The target is bacterial molybdenum cofactor guanylyltransferase. Its binding site consists mostly of loops, with parts of helices and strands, and the binder is a nanobody.

Target sequence: MSSRPEITAIILAGGQARRMTGQDKGLIELAGRPLIAWVLERIAPQADETLISANRHLETYAKLGYPVVPDRQPDYRGPMAGIYAAGQQARGEWLLAVPCDAPFLPRDLVRRLLDHAIATNSRLVRAADGEQVHYTLLLLHRSLLPDLAAHVSEGRLKLQSWQAERAAETVIFSDEPDAFLNINTPDDLAAAELRAQHAC

Starting nanobody: EVQLVESGGGVVQPGGSLRLSCVASRITFSLGIMAWYRQTPGNQRDWLATIMIDGETVYADSVKGRFTVSRDNAKNTVYLQMNSLRPEDTALYYCRDYNNKYWGQGTLVTVSS

Modelled complex:
Amino acid sequence: MSSRPEITAIILAGGQARRMTGQDKGLIELAGRPLIAWVLERIAPQADETLISANRHLETYAKLGYPVVPDRQPDYRGPMAGIYAAGQQARGEWLLAVPCDAPFLPRDLVRRLLDHAIATNSRLVRAADGEQVHYTLLLLHRSLLPDLAAHVSEGRLKLQSWQAERAAETVIFSDEPDAFLNINTPDDLAAAELRAQHAC
Amino acid sequence: EVQLVESGGGVVQPGGSLRLSCVASRITFSLGIMAWYRQTPGNQRDWLATIMIDGETVYADSVKGRFTVSRDNAKNTVYLQMNSLRPEDTALYYCRDYNNKYWGQGTLVTVSS
């Protein structure tokens, strides 16, 4: 029997609050539910455990029913710091990192990333939608955590650069346009509201 | 399924201290991230503290400086040391393993003169 679960999902909610609302991106509501709740609904069923990486509003995130893991250092240092901190508390053989503001992620995201990692004997895989690579949508083997930690401790905090150095594999989800939409603007939210209504 | 049993509650005067225990059994993997919550009648459970696998801790503002969470992995036990107790700390206290979807019965803490 394996001594570990297979997948730990890490939802990245440690970014800056929206300037005009003071509210974290993950707490902006879509159809009456916070964006992170949409992400959790899509991602948690694909993982054996799920962690929320967040540095503010810890009590609010804790009510969602998942452990909340803040960065190890007091100042926000980008998504690599969040992945490192949550990864140190993760029991999974593989770690999935996803953003908290992408409410329509594929329900087969983990399976497709993991199948590719196995097929190519890779320890690091990221998603793309045919138009761009989504650097905060990645699957990594836990054996990469020491390397990630070294980059963070040395102040090398660019997730793109780390993925390039590790020769990350890319899985293209060309069959699912707009599945990787991040909600960044009021126009994004308005479009997402229409899309959420069509699910009815 | 992990099974959790909370204990150590009781009646204490304001300013007093209590130590709660949470014993875990039926563990499939190593004991993961653990947390303490509390609940007053008619309200949702409030998060108080989390203890990470490596022993790092995070506290809600309302208890920071007064409560200390710790773990003993050899005994599969998590503790909540509560100091400087106040009447508003009166509640039913629960521990949580996030892989366990069910809540236990909790342990009652009453802070009164």

All structures and changes in binding here come from computation, not measurement. Residues are numbered sequentially along each chain, not by an antibody scheme. Each mutant is compared with the parent sequence, the best nanobody so far.

## Mutant 1

Problem: What happens with histidine in place of Ile53 and tryptophan in place of Val58, both in CDR2?

Solution: The modelled interaction gets much weaker. In the parent, Ile53 rests against target Gln89 and Arg91, and Val58 against target Pro70. The rings may be too bulky, but no reliable pose emerges to show this.

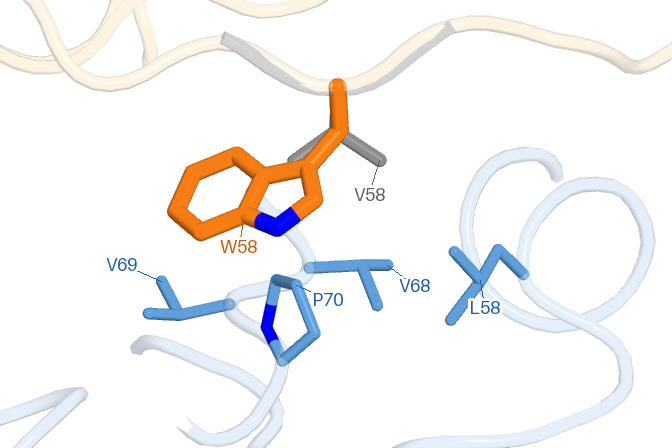
Tryptophan replacing Val58, overlaid on the parent's pose near target Leu58 and Pro70, with the old side chain gray, the new orange and target residues blue. Each close-up shows one of several predicted models, with close polar atoms joined by dashes; the text goes by what most predictions agree on, which may be fewer bonds.

## Mutant 2

Problem: What follows from tyrosine in place of Phe29, glutamate in place of Asp54 and lysine in place of Arg96?

Solution: Binding is predicted to be greatly impaired, with no dependable pose. The parent's Asp54 forms a salt bridge with target Arg72 and hydrogen bonds with Gln89. Glutamate keeps the charge but may be too long, though the other substitutions could be responsible.

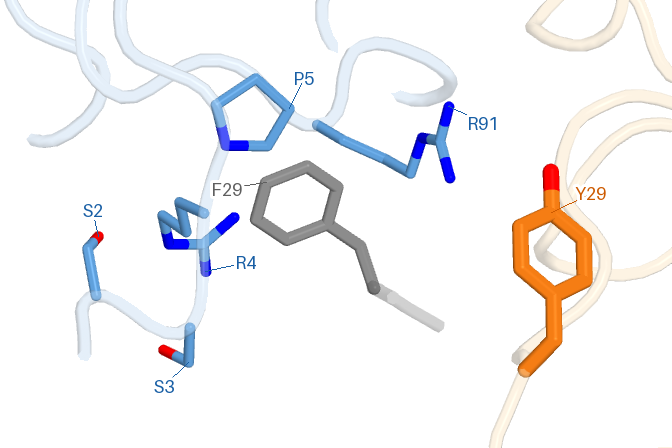
Tyrosine replacing Phe29, overlaid on the parent's pose near target Ser3, Arg4 and Pro5.

## Mutant 3

Problem: How does the nanobody fare with leucine in place of Phe29 and lysine in place of Asp54?

Solution: It is far less likely to bind, by the model, and its placement is uncertain. Leucine offers less surface to target Ser3, Arg4 and Pro5, where CDR1's Phe29 lay, while lysine probably repels target Arg72.

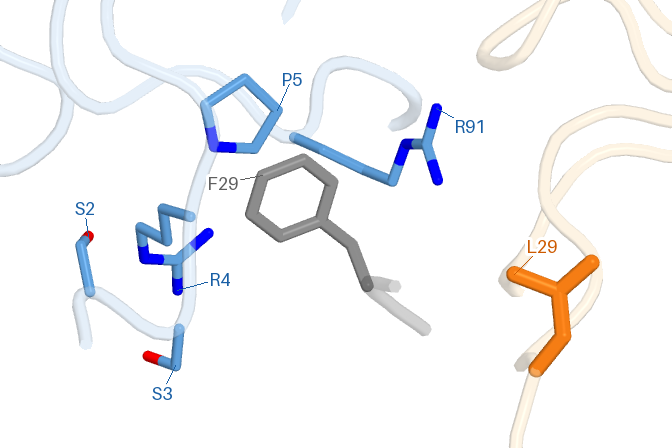
Leucine replacing Phe29, overlaid on the parent's pose beside target Ser3 to Pro5.

## Mutant 4

Problem: What about histidine in place of Phe29 and glycine in place of Asp54?

Solution: The pair is expected to reduce affinity sharply. No trustworthy pose results, but glycine cannot supply aspartate's salt bridge to target Arg72, and histidine is more polar than the ring it replaces.

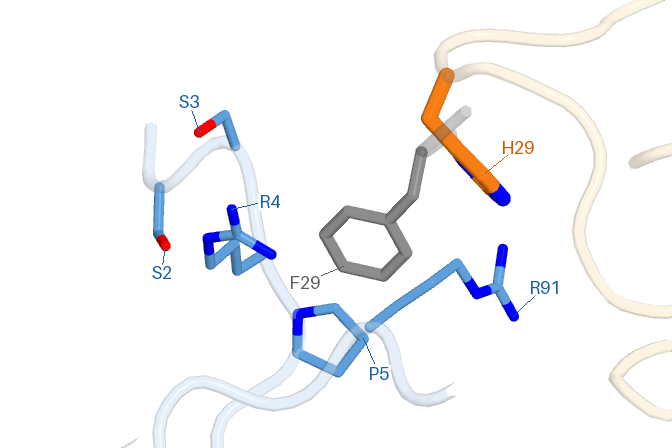
Histidine replacing Phe29, overlaid on the parent's pose by target Ser3 to Pro5.

## Mutant 5

Problem: What comes of tyrosine in place of Phe29 and arginine in place of Ser30?

Solution: The modelled interaction weakens greatly, leaving the pose unresolved. Ser30's backbone hydrogen-bonded to target Arg91, so another arginine here might meet repulsion, although the cause is unclear.

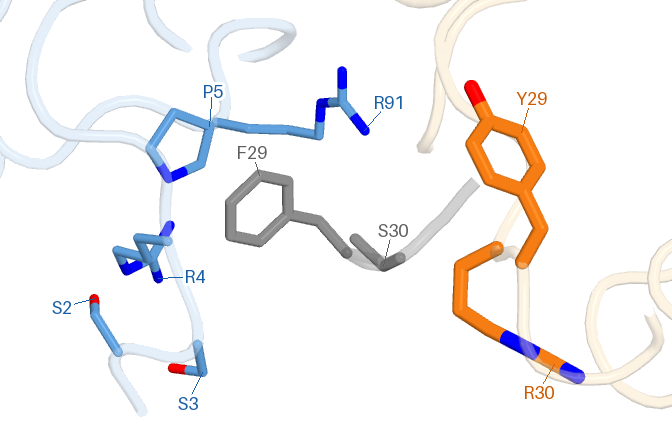
Tyrosine and arginine replacing Phe29 and Ser30, overlaid on the parent's pose near target Arg4 and Arg91.

## Mutant 6

Problem: What is the effect of lysine in place of Ser30 and tyrosine in place of CDR3's Asn99?

Solution: Binding is predicted to improve greatly, and this becomes the parent sequence. Asn99 only grazed the target, whereas Tyr99 lies against target Glu6, Glu49 and Arg91 and hydrogen-bonds to Glu6. A broad ring with a polar tip plausibly suits these long, charged side chains, though its effect is not isolated. Lys30 makes no lasting contact, and Phe29 leaves the target's N-terminus.

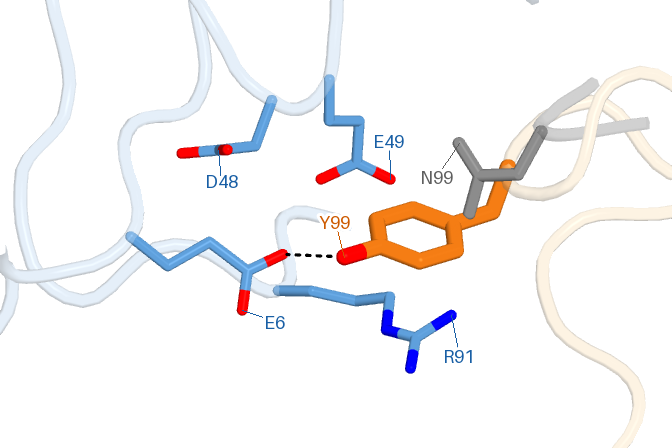
Tyrosine replacing Asn99, with target Glu6, Asp48, Glu49 and Arg91.

## Mutant 7

Problem: What happens with glutamate in place of Ile33, valine in place of Ile53 and glutamine in place of Asp54?

Solution: Expected affinity falls steeply, and no convincing pose remains. Glutamate may put an unpaired charge where CDR1's Ile33 touched target Pro67 and Gln89, and neutral glutamine cannot form the salt bridge to target Arg72.

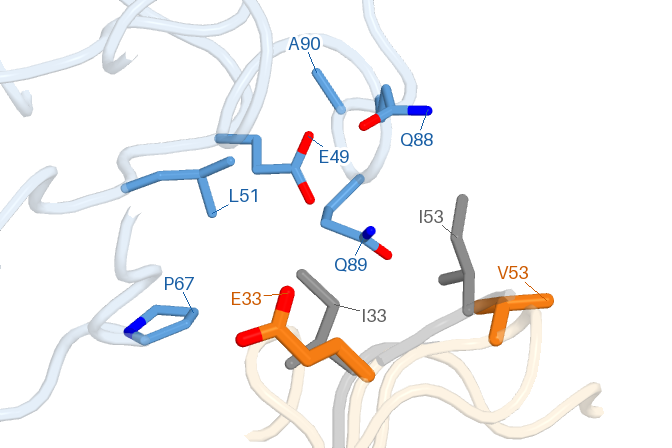
Glutamate and valine replacing Ile33 and Ile53, overlaid on the parent's pose near target Pro67 and Gln89.

## Mutant 8

Problem: How do lysine in place of Ile33, proline in place of Val58 and phenylalanine in place of Arg96 perform?

Solution: By the model, binding becomes much less likely, with no settled pose. Lysine brings charge toward nonpolar target Pro67, and proline may distort the backbone facing target Pro70. Arg96 had only brushed target Gly65.

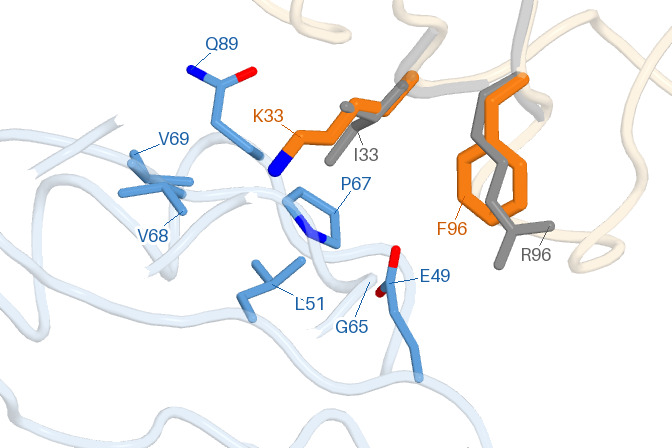
Lysine and phenylalanine replacing Ile33 and Arg96, overlaid on the parent's pose near target Gly65 and Pro67.

## Mutant 9

Problem: What results from asparagine in place of Ile33 and tyrosine in place of Ile53?

Solution: The modelled interaction is far weaker, and its geometry uncertain. Both isoleucines touched target Gln89. Asparagine may be too polar for target Pro67, or tyrosine too bulky beside Gln89.

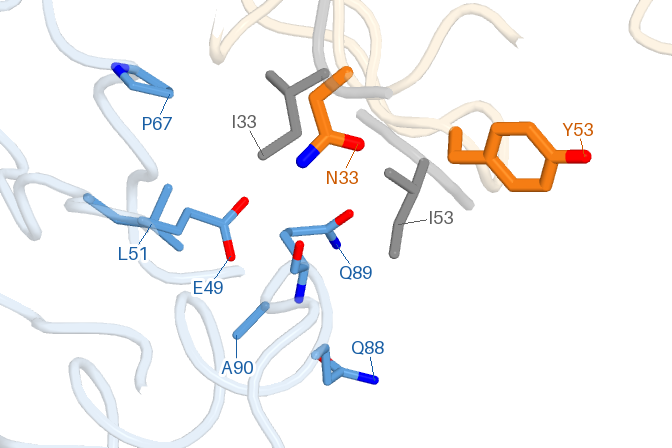
Asparagine and tyrosine replacing Ile33 and Ile53, overlaid on the parent's pose around target Pro67 and Gln89.

## Mutant 10

Problem: What do methionine in place of Ile33 and aspartate in place of Glu56 do?

Solution: They are predicted to impair binding severely. Met33 keeps the old contacts and adds target Leu51, but Asp56, probably too short, loses the salt bridge to target Arg72. The nanobody's Asp54 also loses a hydrogen bond to target Gln89, and its Tyr98 leaves target Gly65 and Tyr66.

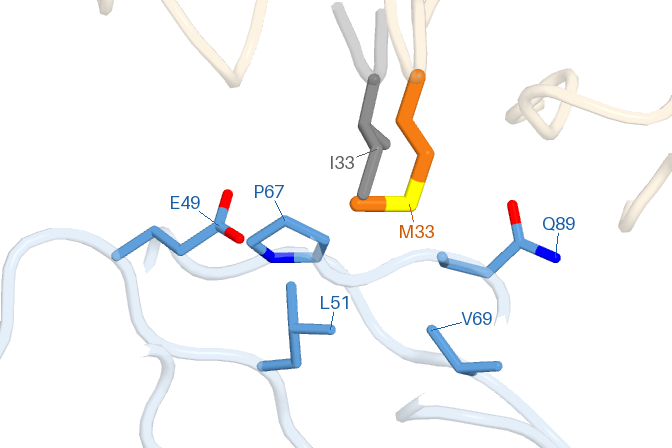
Methionine replacing Ile33, with target Leu51, Pro67 and Gln89.

## Mutant 11

Problem: What follows from isoleucine in place of Met52 and asparagine in place of Tyr99?

Solution: A large drop in affinity is expected, with no reliable pose. Asparagine gives up the ring that covered target Glu6, Glu49 and Arg91. Isoleucine, branched near the backbone, may also fit target Val69 and Gln89 less well than methionine.

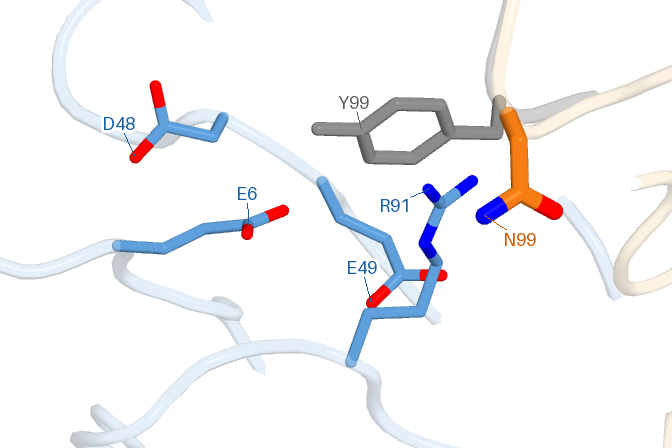
Asparagine replacing Tyr99, overlaid on the parent's pose near target Glu6, Glu49 and Arg91.

## Mutant 12

Problem: What about glutamine in place of Ile53, glycine in place of Asp54 and lysine in place of Glu56?

Solution: This mutant is much less likely to bind, by the model. Both salt bridges to target Arg72 vanish, as do the hydrogen bonds these positions made to target Gln89. Losing acidic partners for that arginine is a plausible cause.

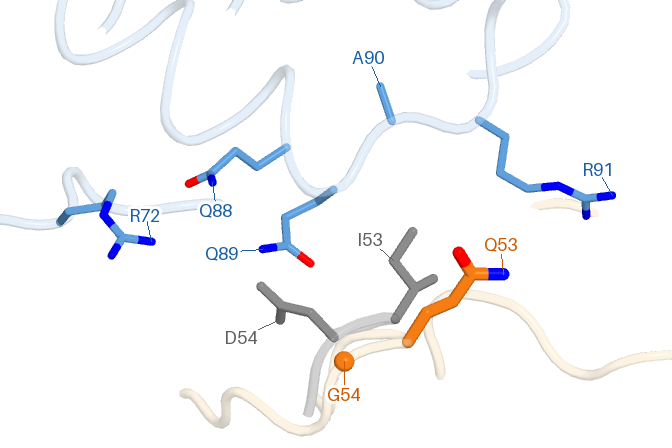
Glutamine and glycine replacing Ile53 and Asp54, with target Arg72, Gln89 and Arg91.

## Mutant 13

Problem: What comes of isoleucine in place of Val58, glutamine in place of Arg96 and phenylalanine in place of Tyr98?

Solution: The modelled interaction gets considerably weaker. Ile58 still meets target Pro70, and Phe98 keeps target Tyr66 and Pro67, but both CDR3 positions lose target Gly65. The nanobody's Trp47 leaves target Leu58, and its Tyr99 stops packing against target Glu6. These modest losses only partly explain so large a decline.

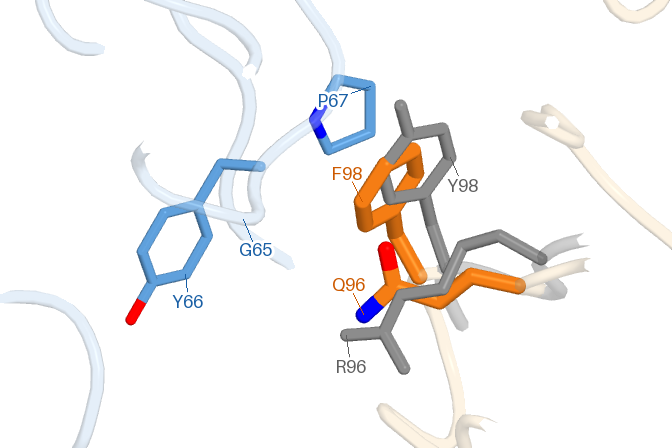
Phenylalanine and glutamine replacing Tyr98 and Arg96, with target Gly65, Tyr66 and Pro67.

## Mutant 14

Problem: How do leucine in place of Met52 and arginine in place of Ile53 fare?

Solution: They are expected to enhance affinity, and both are carried forward. Leu52 preserves the contacts with target Val69 and Gln89. Arg53 keeps the backbone hydrogen bond to Gln89, adds another to that residue's backbone and forms a salt bridge with target Glu49. These gains may outweigh the like charge of nearby target Arg91 and Ile33's lost contact with Gln89.

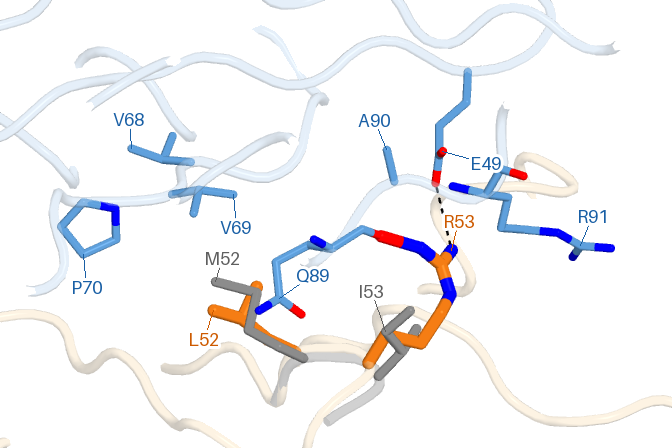
Arginine and leucine replacing Ile53 and Met52, with target Glu49, Val69, Gln89 and Arg91.

## Mutant 15

Problem: What happens with asparagine in place of Thr28, tyrosine in place of Phe29 and glycine in place of Asn100?

Solution: The modelled interaction gets stronger, and all three are kept. Direct contacts do not explain it: position 29 only skims target Arg91, and the others make no lasting contact, before or after. Elsewhere, the nanobody's Arg96 gains a hydrogen bond to target Gly65's backbone and its Val58 meets target Leu58, while its Tyr37 and Asp54 each lose a hydrogen bond. The binder may have shifted slightly.

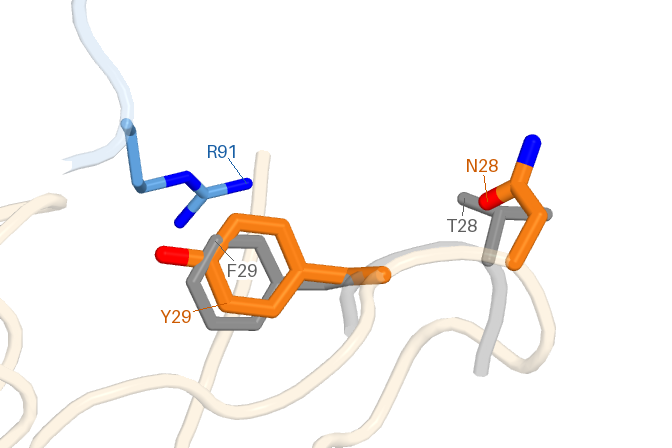
Tyrosine and asparagine replacing Phe29 and Thr28, with target Arg91.

## What the target wants

Mutant 15 is the best design overall, with a confidently modelled interface and predicted binding far stronger than at the start.

Final nanobody: EVQLVESGGGVVQPGGSLRLSCVASRINYKLGIMAWYRQTPGNQRDWLATILRDGETVYADSVKGRFTVSRDNAKNTVYLQMNSLRPEDTALYYCRDYYGKYWGQGTLVTVSS

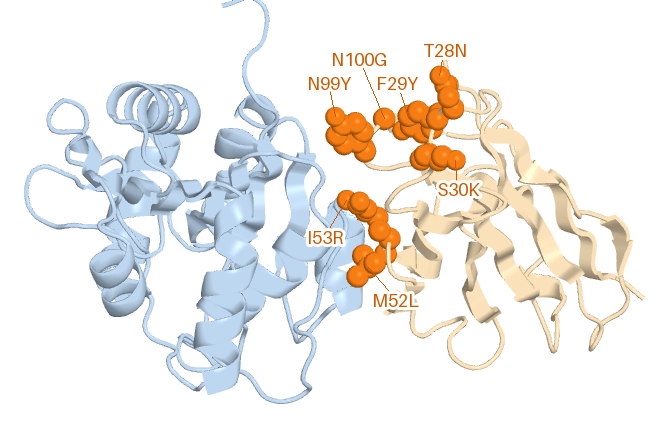
The whole final complex, target pale blue and binder pale orange, with side chains that differ from the start as orange spheres.

Since substitutions always came in groups, individual preferences are inferences. In CDR3, the predictions favor tyrosine at 99 against target Glu6, Glu49 and Arg91, Tyr98 on target Tyr66 and Pro67, and Arg96 reaching target Gly65. In CDR2, they favor Asp54 paired with target Arg72, and long, hydrogen-bonding Arg53 at the backbone of target Gln89 and Ala90, although its salt bridge to Glu49 does not persist. Nonpolar Ile33, Leu52 and Val58 cover target Pro67, Val69 and Leu58 respectively, while the framework's Trp47, Ala60 and Asp61 meet the helix bearing target Glu59.

The predictions argue against polar or charged side chains at 33, rings at 53, shrinking Tyr99, and replacing Asp54 or Glu56, even with the other acidic residue.